# Designing a minibinder for a nematode SKP1 domain protein

The target is a SKP1 component dimerisation domain-containing protein from Strongyloidea, possibly just one domain of it. The binding site is mostly helical, with hydrophobic side chains bordered by charged ones.

Target sequence: MISDVEKKSPELGKRMRKVLEANCARLEGLSPAATEYSKKVIHFVTHVMCSLTLGKDLCFKEADELHEEFKKLSPEDQAALKKNNPDVEF

The starting binder has 81 residues and three helices: KLTKKQRKIIKNAIKFMKRFIKEILDEIKEEDDEDLDEEDEEIYAAFQQFLDDFDDGADIDSDDFVFALEILADFLDKLAQ

Here is the predicted structure of the unmutated complex.
């Protein structure tokens, strides 16, 4: 929890929240469709990483669904997502 | 056993998460790396270990990895609200 970091180091917690706020602004700078898509990717990534650590079964079907949803985004939205995450293969 | 496609999906998810880790690490050390106290250094080390070890088949259930992941999962949940 970020709050646990803040309890141990108020300055580090402040710096982490600064990064969080900058990324919230980056998402808000996208179109509504691209923002919604980005949030789905974030939820999927969080689920994948937590499932790996807890030894849970991974649901890979959502990855295929996200790829199909990406294809339906406008070229401008696709470019914006790739600009924000150039190392990620959508 | 994971398929080649499934391993690629996981690697892609890691790349996505690593961007946020790098931004956090950069912000932590931006002004006064040498002034990090012992608690700051523990947190920094956990994130750096997460970044360094995952691609090398690191121990993903180590205390440091789990600590970093719990913080990152909270960060990502807040981002996606």

All structures and outcomes here are model predictions, and experiments might show something different. Each mutant is built from and compared with the working design, the best one so far. Substitutions are always in the binder.

## 1. Q6I, E27K and L79F

Does predicted binding go up, go down or stay flat with Q6I, E27K and L79F?

Down, sharply, and no reliable pose emerges. Binder Q6 rests on target F60, E27 forms a salt bridge with target K18 beside R15, and L79 nestles among target L20, N23, C24, L27 and I42. Lysine may be repelled and phenylalanine may be too bulky, but their effects cannot be separated.

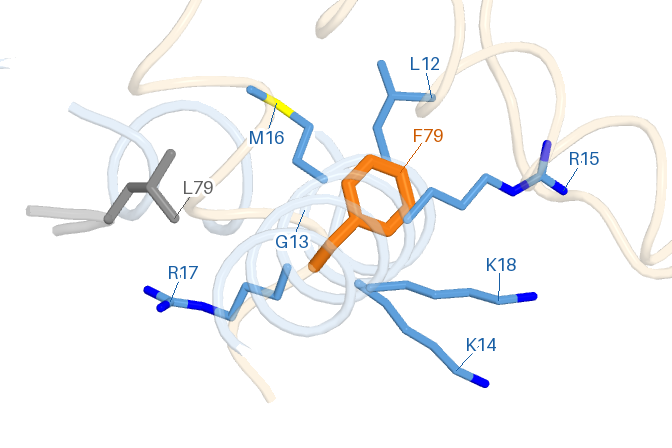
L79F overlaid on the working design's pose near target L12 to K18, with the old side chain gray, the new one orange and target residues blue. Here and below, any dashes link polar atoms that lie close in one sampled model; a bond that most other predictions lack is treated as absent in the text.

## 2. K5R

Is the K5R mutant predicted to bind more strongly?

No, it appears comparable and is not kept. In the binder's first helix, arginine makes the same salt bridge to target D64 as lysine, so either positive side chain seems to serve.

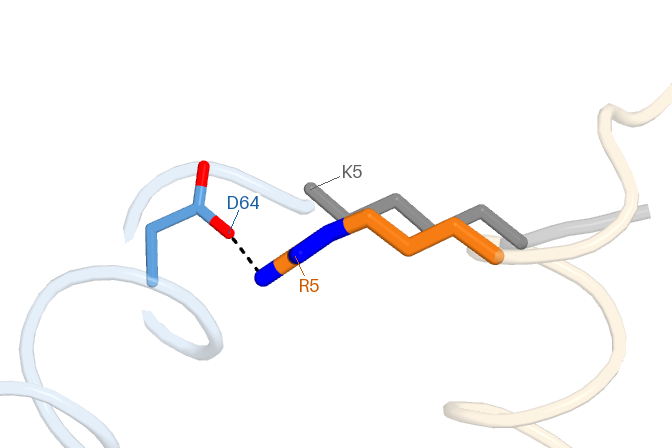
K5R beside target D64.

## 3. E23R, K29R and I43T

True or false: E23R, K29R and I43T together strengthen predicted binding.

False; it gets much weaker, and the pose shifts. Binder E23 hydrogen-bonds to target N23 and pairs with target R26, whereas arginine trades these for R26's backbone and some packing. In the second helix, threonine loses I43's hold on target V5 and L12. Loop position 29 makes no lasting contact either way, so the other substitutions are likelier causes.

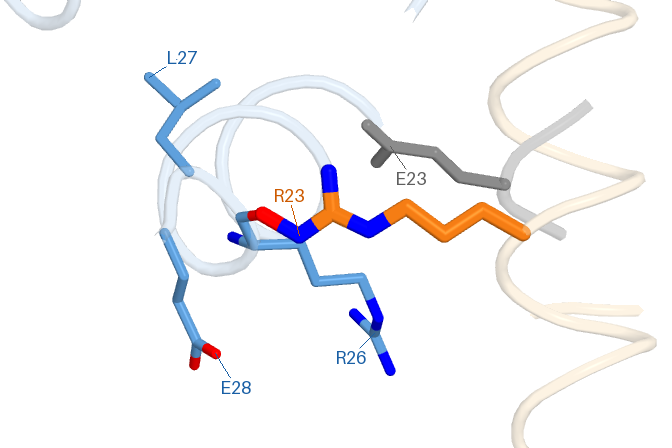
E23R near target R26, L27 and E28, with the old binder overlaid on the new pose.

## 4. I10L

Does predicted binding rise after I10L?

No, it stays flat, and isoleucine remains. Binder I10 touches target L52, L58 and F60, while leucine keeps only L52. The contacts do not explain why this costs so little.

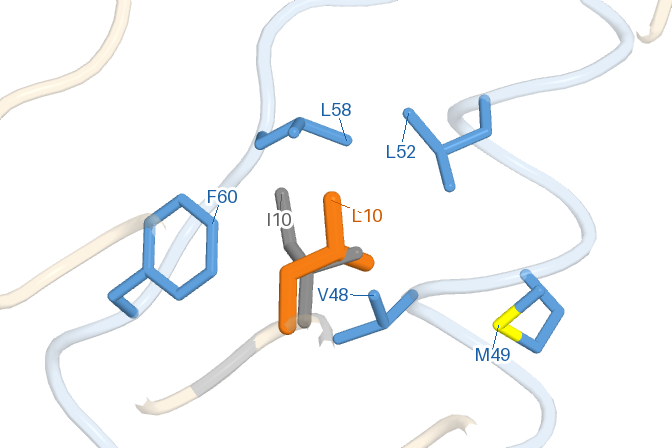
I10L among target V48, M49, L52, L58 and F60.

## 5. K8F, I10L and F50Q

Up, down or flat: where do K8F, I10L and F50Q take predicted binding?

Far down, with no dependable placement of the binder. K8F removes the charge that pairs with target E89, and F50Q puts a polar group where a ring lies against target M49. Since I10L is tolerated alone, suspicion falls on these two or on the combination.

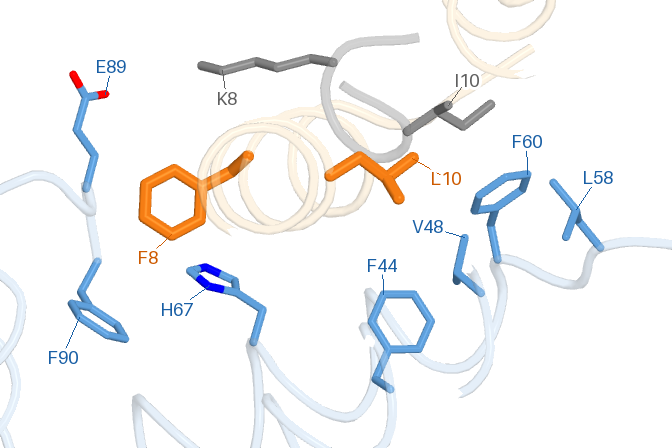
I10L and K8F near target F44, L58, F60 and E89.

## 6. K29Q

Is K29Q expected to tighten binding?

No, the prediction is about the same, and the mutant is set aside. Neither side chain at this binder loop position steadily touches the target, which probably makes its charge unimportant.

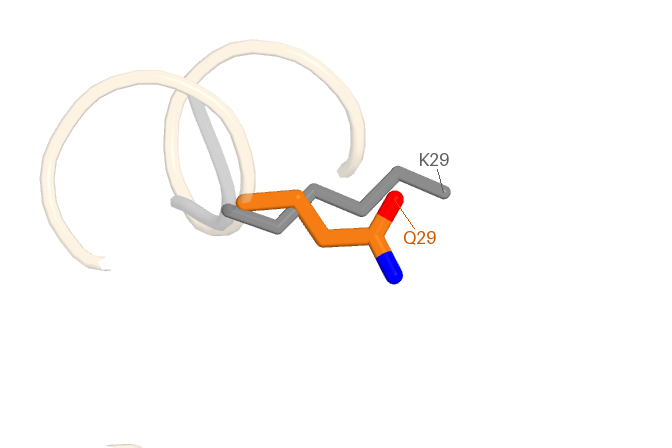
K29Q, with no target residue close enough to draw.

## 7. I10Y, I43K and D74W

True or false: I10Y, I43K and D74W improve modelled binding.

False; it is far weaker, in a different pose. Tyrosine retains only target F60 from I10's hydrophobic patch. Lysine loses I43's packing on target V5 and L12, and tryptophan loses D74's contact with target M1 and hydrogen bond to the target's I2 backbone. Any of these losses could contribute.

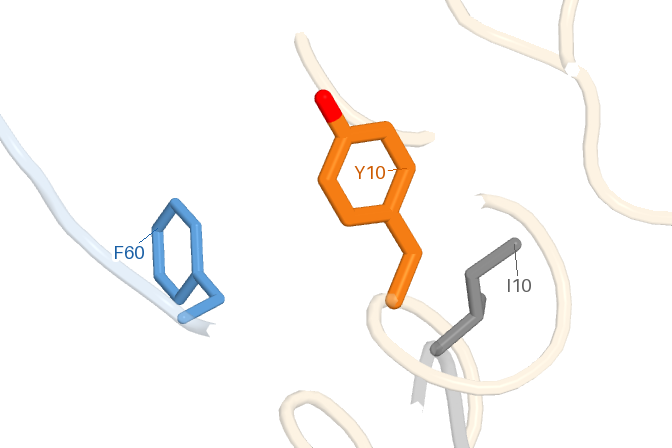
I10Y beside target F60, with the old binder overlaid on the new pose.

## 8. I9A, E39R and L69A

Does computed binding rise with I9A, E39R and L69A?

No, it falls. Binder A9 still touches target F44 and A63 but no longer F60, and A69 keeps target M49 but lets go of T53. Arginine at binder position 39 brings a positive charge close to target K8. Repulsion and thinner packing are both plausible causes.

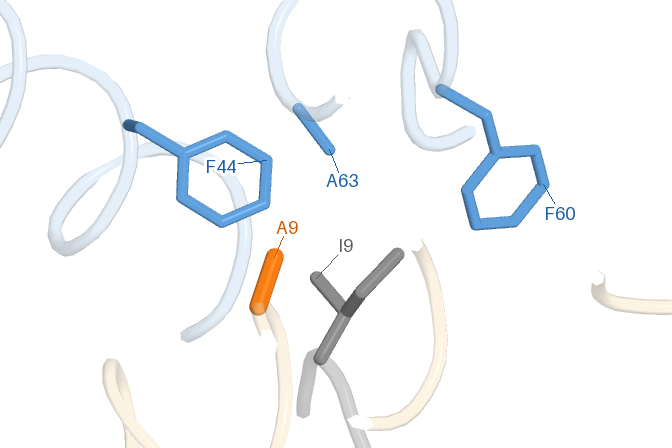
I9A among target F44, F60 and A63.

## 9. F20M and E39V

Do F20M and E39V move predicted binding up, down or not at all?

Down, by a large margin. Binder F20 presses against target N23, which methionine only grazes. Valine at binder position 39 still meets target K8 but offers it no opposite charge. Binder I14 and I24 also lose target M49 and M16, respectively, suggesting wider loosening.

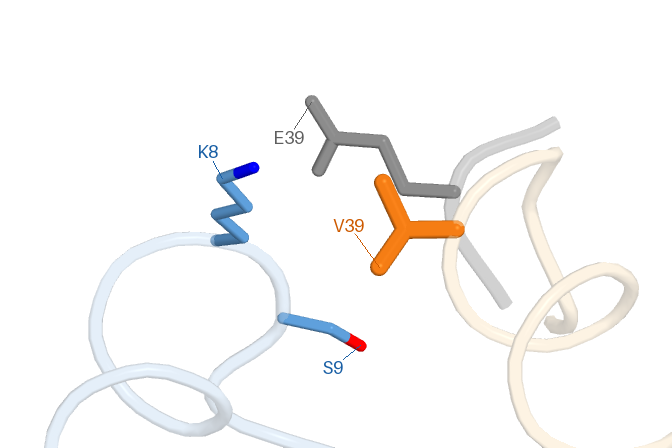
E39V near target K8 and S9.

## 10. I14V

Is the I14V mutant predicted to bind more tightly?

No, it looks similar and is not adopted. Valine in the first helix still reaches target M49, so isoleucine's extra carbon seems dispensable.

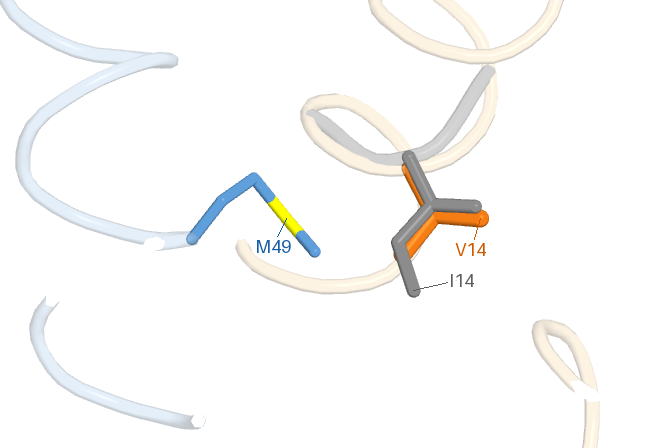
I14V beside target M49.

## 11. L76Q

True or false: L76Q strengthens predicted binding.

False; it becomes much weaker, and the model finds no convincing pose. Binder L76, in the third helix, lies against target I42. This lone substitution suggests that a polar amide is a poor replacement for hydrophobic packing here.

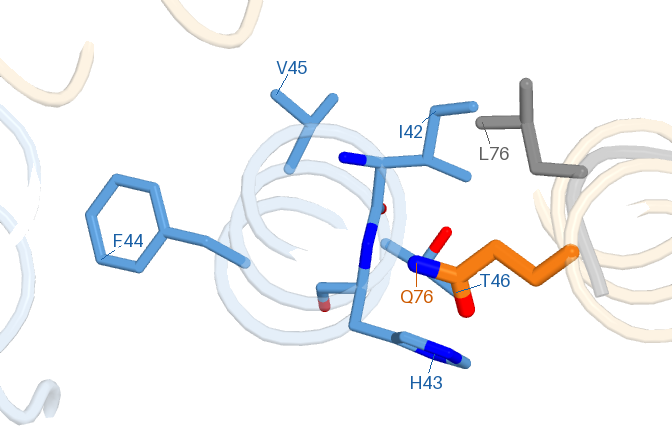
L76Q overlaid on the working design's pose near target I42 to T46.

## 12. I71A, F75L and D77N

Does modelled binding rise after I71A, F75L and D77N?

No, it drops. Binder A71 keeps target M16 but loses V5. Leucine at 75 keeps target I2 and exchanges V19 and L20 for M16, while position 77 only brushes target T46 in either form. Shrinking two neighbouring hydrophobic side chains together may leave this surface underfilled.

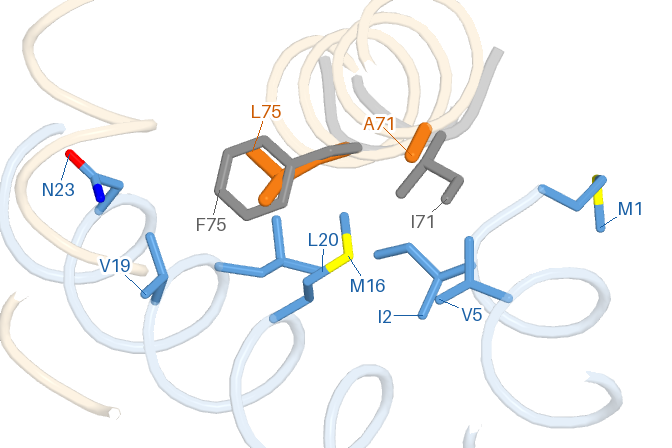
F75L and I71A near target I2, V5, M16, V19 and L20.

## 13. A13G

Is predicted binding up, down or flat with A13G?

Flat, so alanine stays. Glycine all but loses binder A13's contact with target V45, and binder I10 slips off target L58. These contacts apparently contribute little.

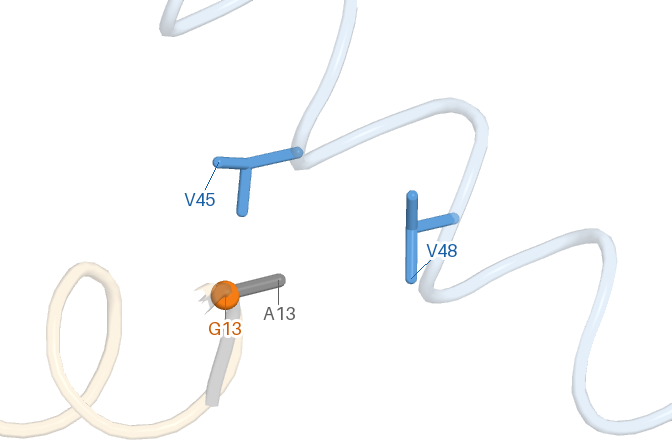
A13G near target V45 and V48.

## 14. I9A, V66Q and F75L

Are I9A, V66Q and F75L predicted to give stronger binding?

Yes, binding appears stronger, and this becomes the working design. Binder A9 keeps target F44 and A63 without F60, and L75 keeps target I2 and L20 without V19. Position 66 moves from skimming target T53 to skimming L54.

Nearby, binder K5 switches from target D64 to H67 and E68, and binder Q6 hydrogen-bonds to target D64, though binder K8 loses its salt bridge. The smaller side chains may let the helices settle differently. I9A and F75L also occur in mutants predicted to be weaker, so context seems to matter, and no single substitution earns the credit.

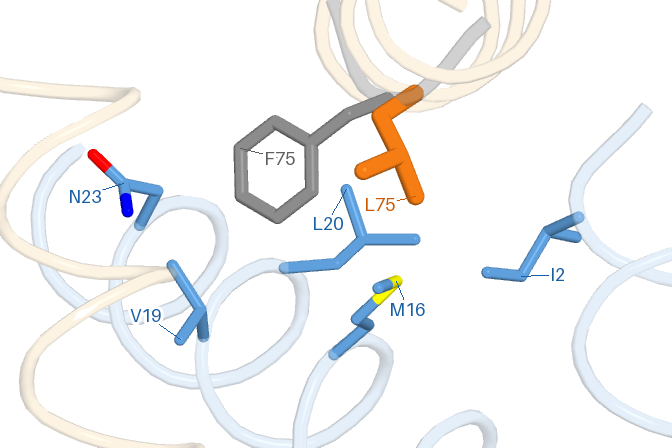
F75L among target I2, M16, V19, L20 and N23.

## 15. K5E, L76I and K78F

True or false: K5E, L76I and K78F enhance computed binding.

False; it is far weaker, with no trustworthy pose. K5E reverses the charge paired with target E68. Binder L76 now lies against target I42, T46 and M49, where isoleucine's branching may fit badly. K78F replaces a flexible chain beside target L20 with a rigid ring. The blame cannot be divided.

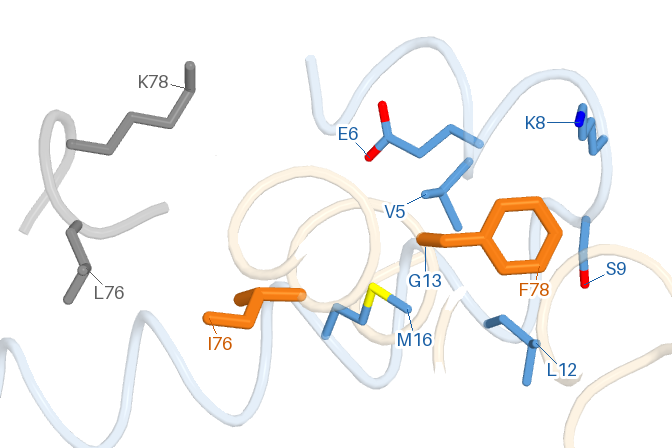
L76I and K78F overlaid on the working design's pose near target V5, S9, L12 and M16.

## 16. K5R and D40E

Does predicted binding rise with K5R and D40E?

Yes, it rises, and both are carried forward. Binder R5 gives up lysine's salt bridge to target E68 but adds a hydrogen bond to H67. In the second helix, the longer E40 preserves the hydrogen bond to target S9 and contact with L12, and now also packs against S9. K5R alone changes little in the starting design, which hints at D40E, although the background differs.

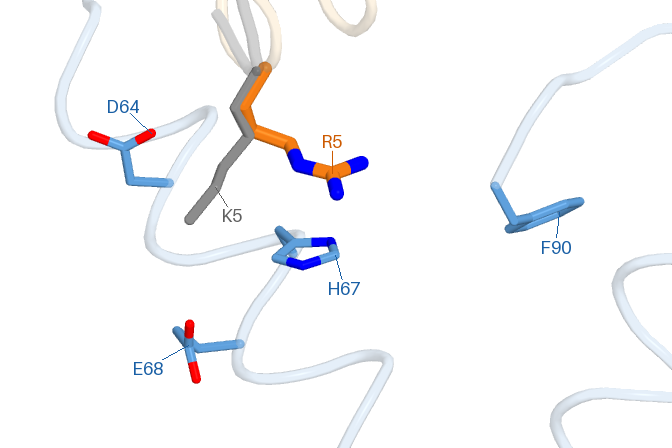
K5R near target D64, H67, E68 and F90.

## 17. M17L

Does M17L send predicted binding up, send it down or leave it flat?

Up, and it joins the working design. In the first helix, leucine keeps methionine's contact with target M49 but loses V45. Binder R5 trades its hydrogen bond to target H67 for a salt bridge with D64, and binder L69 regains target L54. The local contacts do not explain the gain, though a less flexible side chain may help seat the helix.

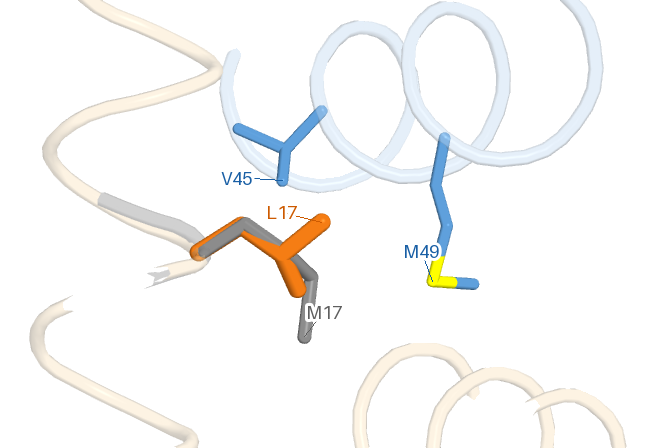
M17L beside target V45 and M49.

## What this target wants

The best design carries K5R, I9A, M17L, D40E, V66Q and F75L, and is predicted to bind far better than the start.

Final sequence: KLTKRQRKAIKNAIKFLKRFIKEILDEIKEEDDEDLDEEEEEIYAAFQQFLDDFDDGADIDSDDFQFALEILADLLDKLAQ

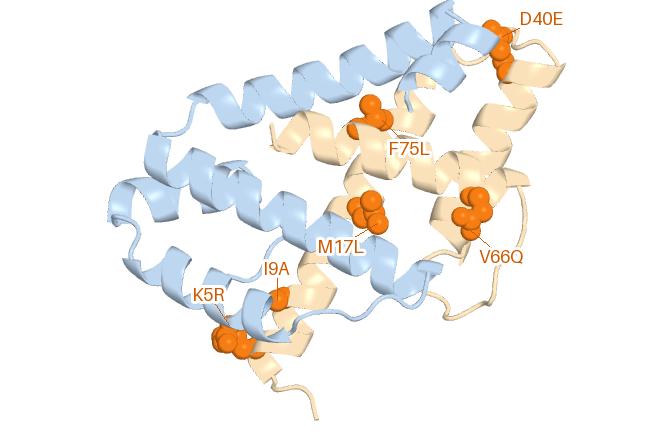
The final complex, with the target pale blue, the binder pale orange and changed side chains as orange spheres.

The predictions favor a hydrophobic centre. Binder L76 on target I42, T46 and M49 has the clearest support. Binder L17 and F50 cover target M49, I43 meets target L12, and L75 and L79 flank target L20. More bulk is not always better, since alanine at binder position 9 and leucine at 75 suffice in the best design.

Around the edge, the predictions favor complementary polar groups: a positive binder residue 5 near target D64 and E68, binder glutamates at 23, 27 and 39 facing target R26, K18 and K8, and binder E40 at target S9. Binder positions 10, 13, 14 and 29 tolerate the modest changes tried alone.

The predictions argue most directly against a polar residue at binder position 76. They also discourage reversing those edge charges, making position 43 polar, or putting aromatic rings at 10, 74, 78 or 79, although that evidence comes only from combined substitutions.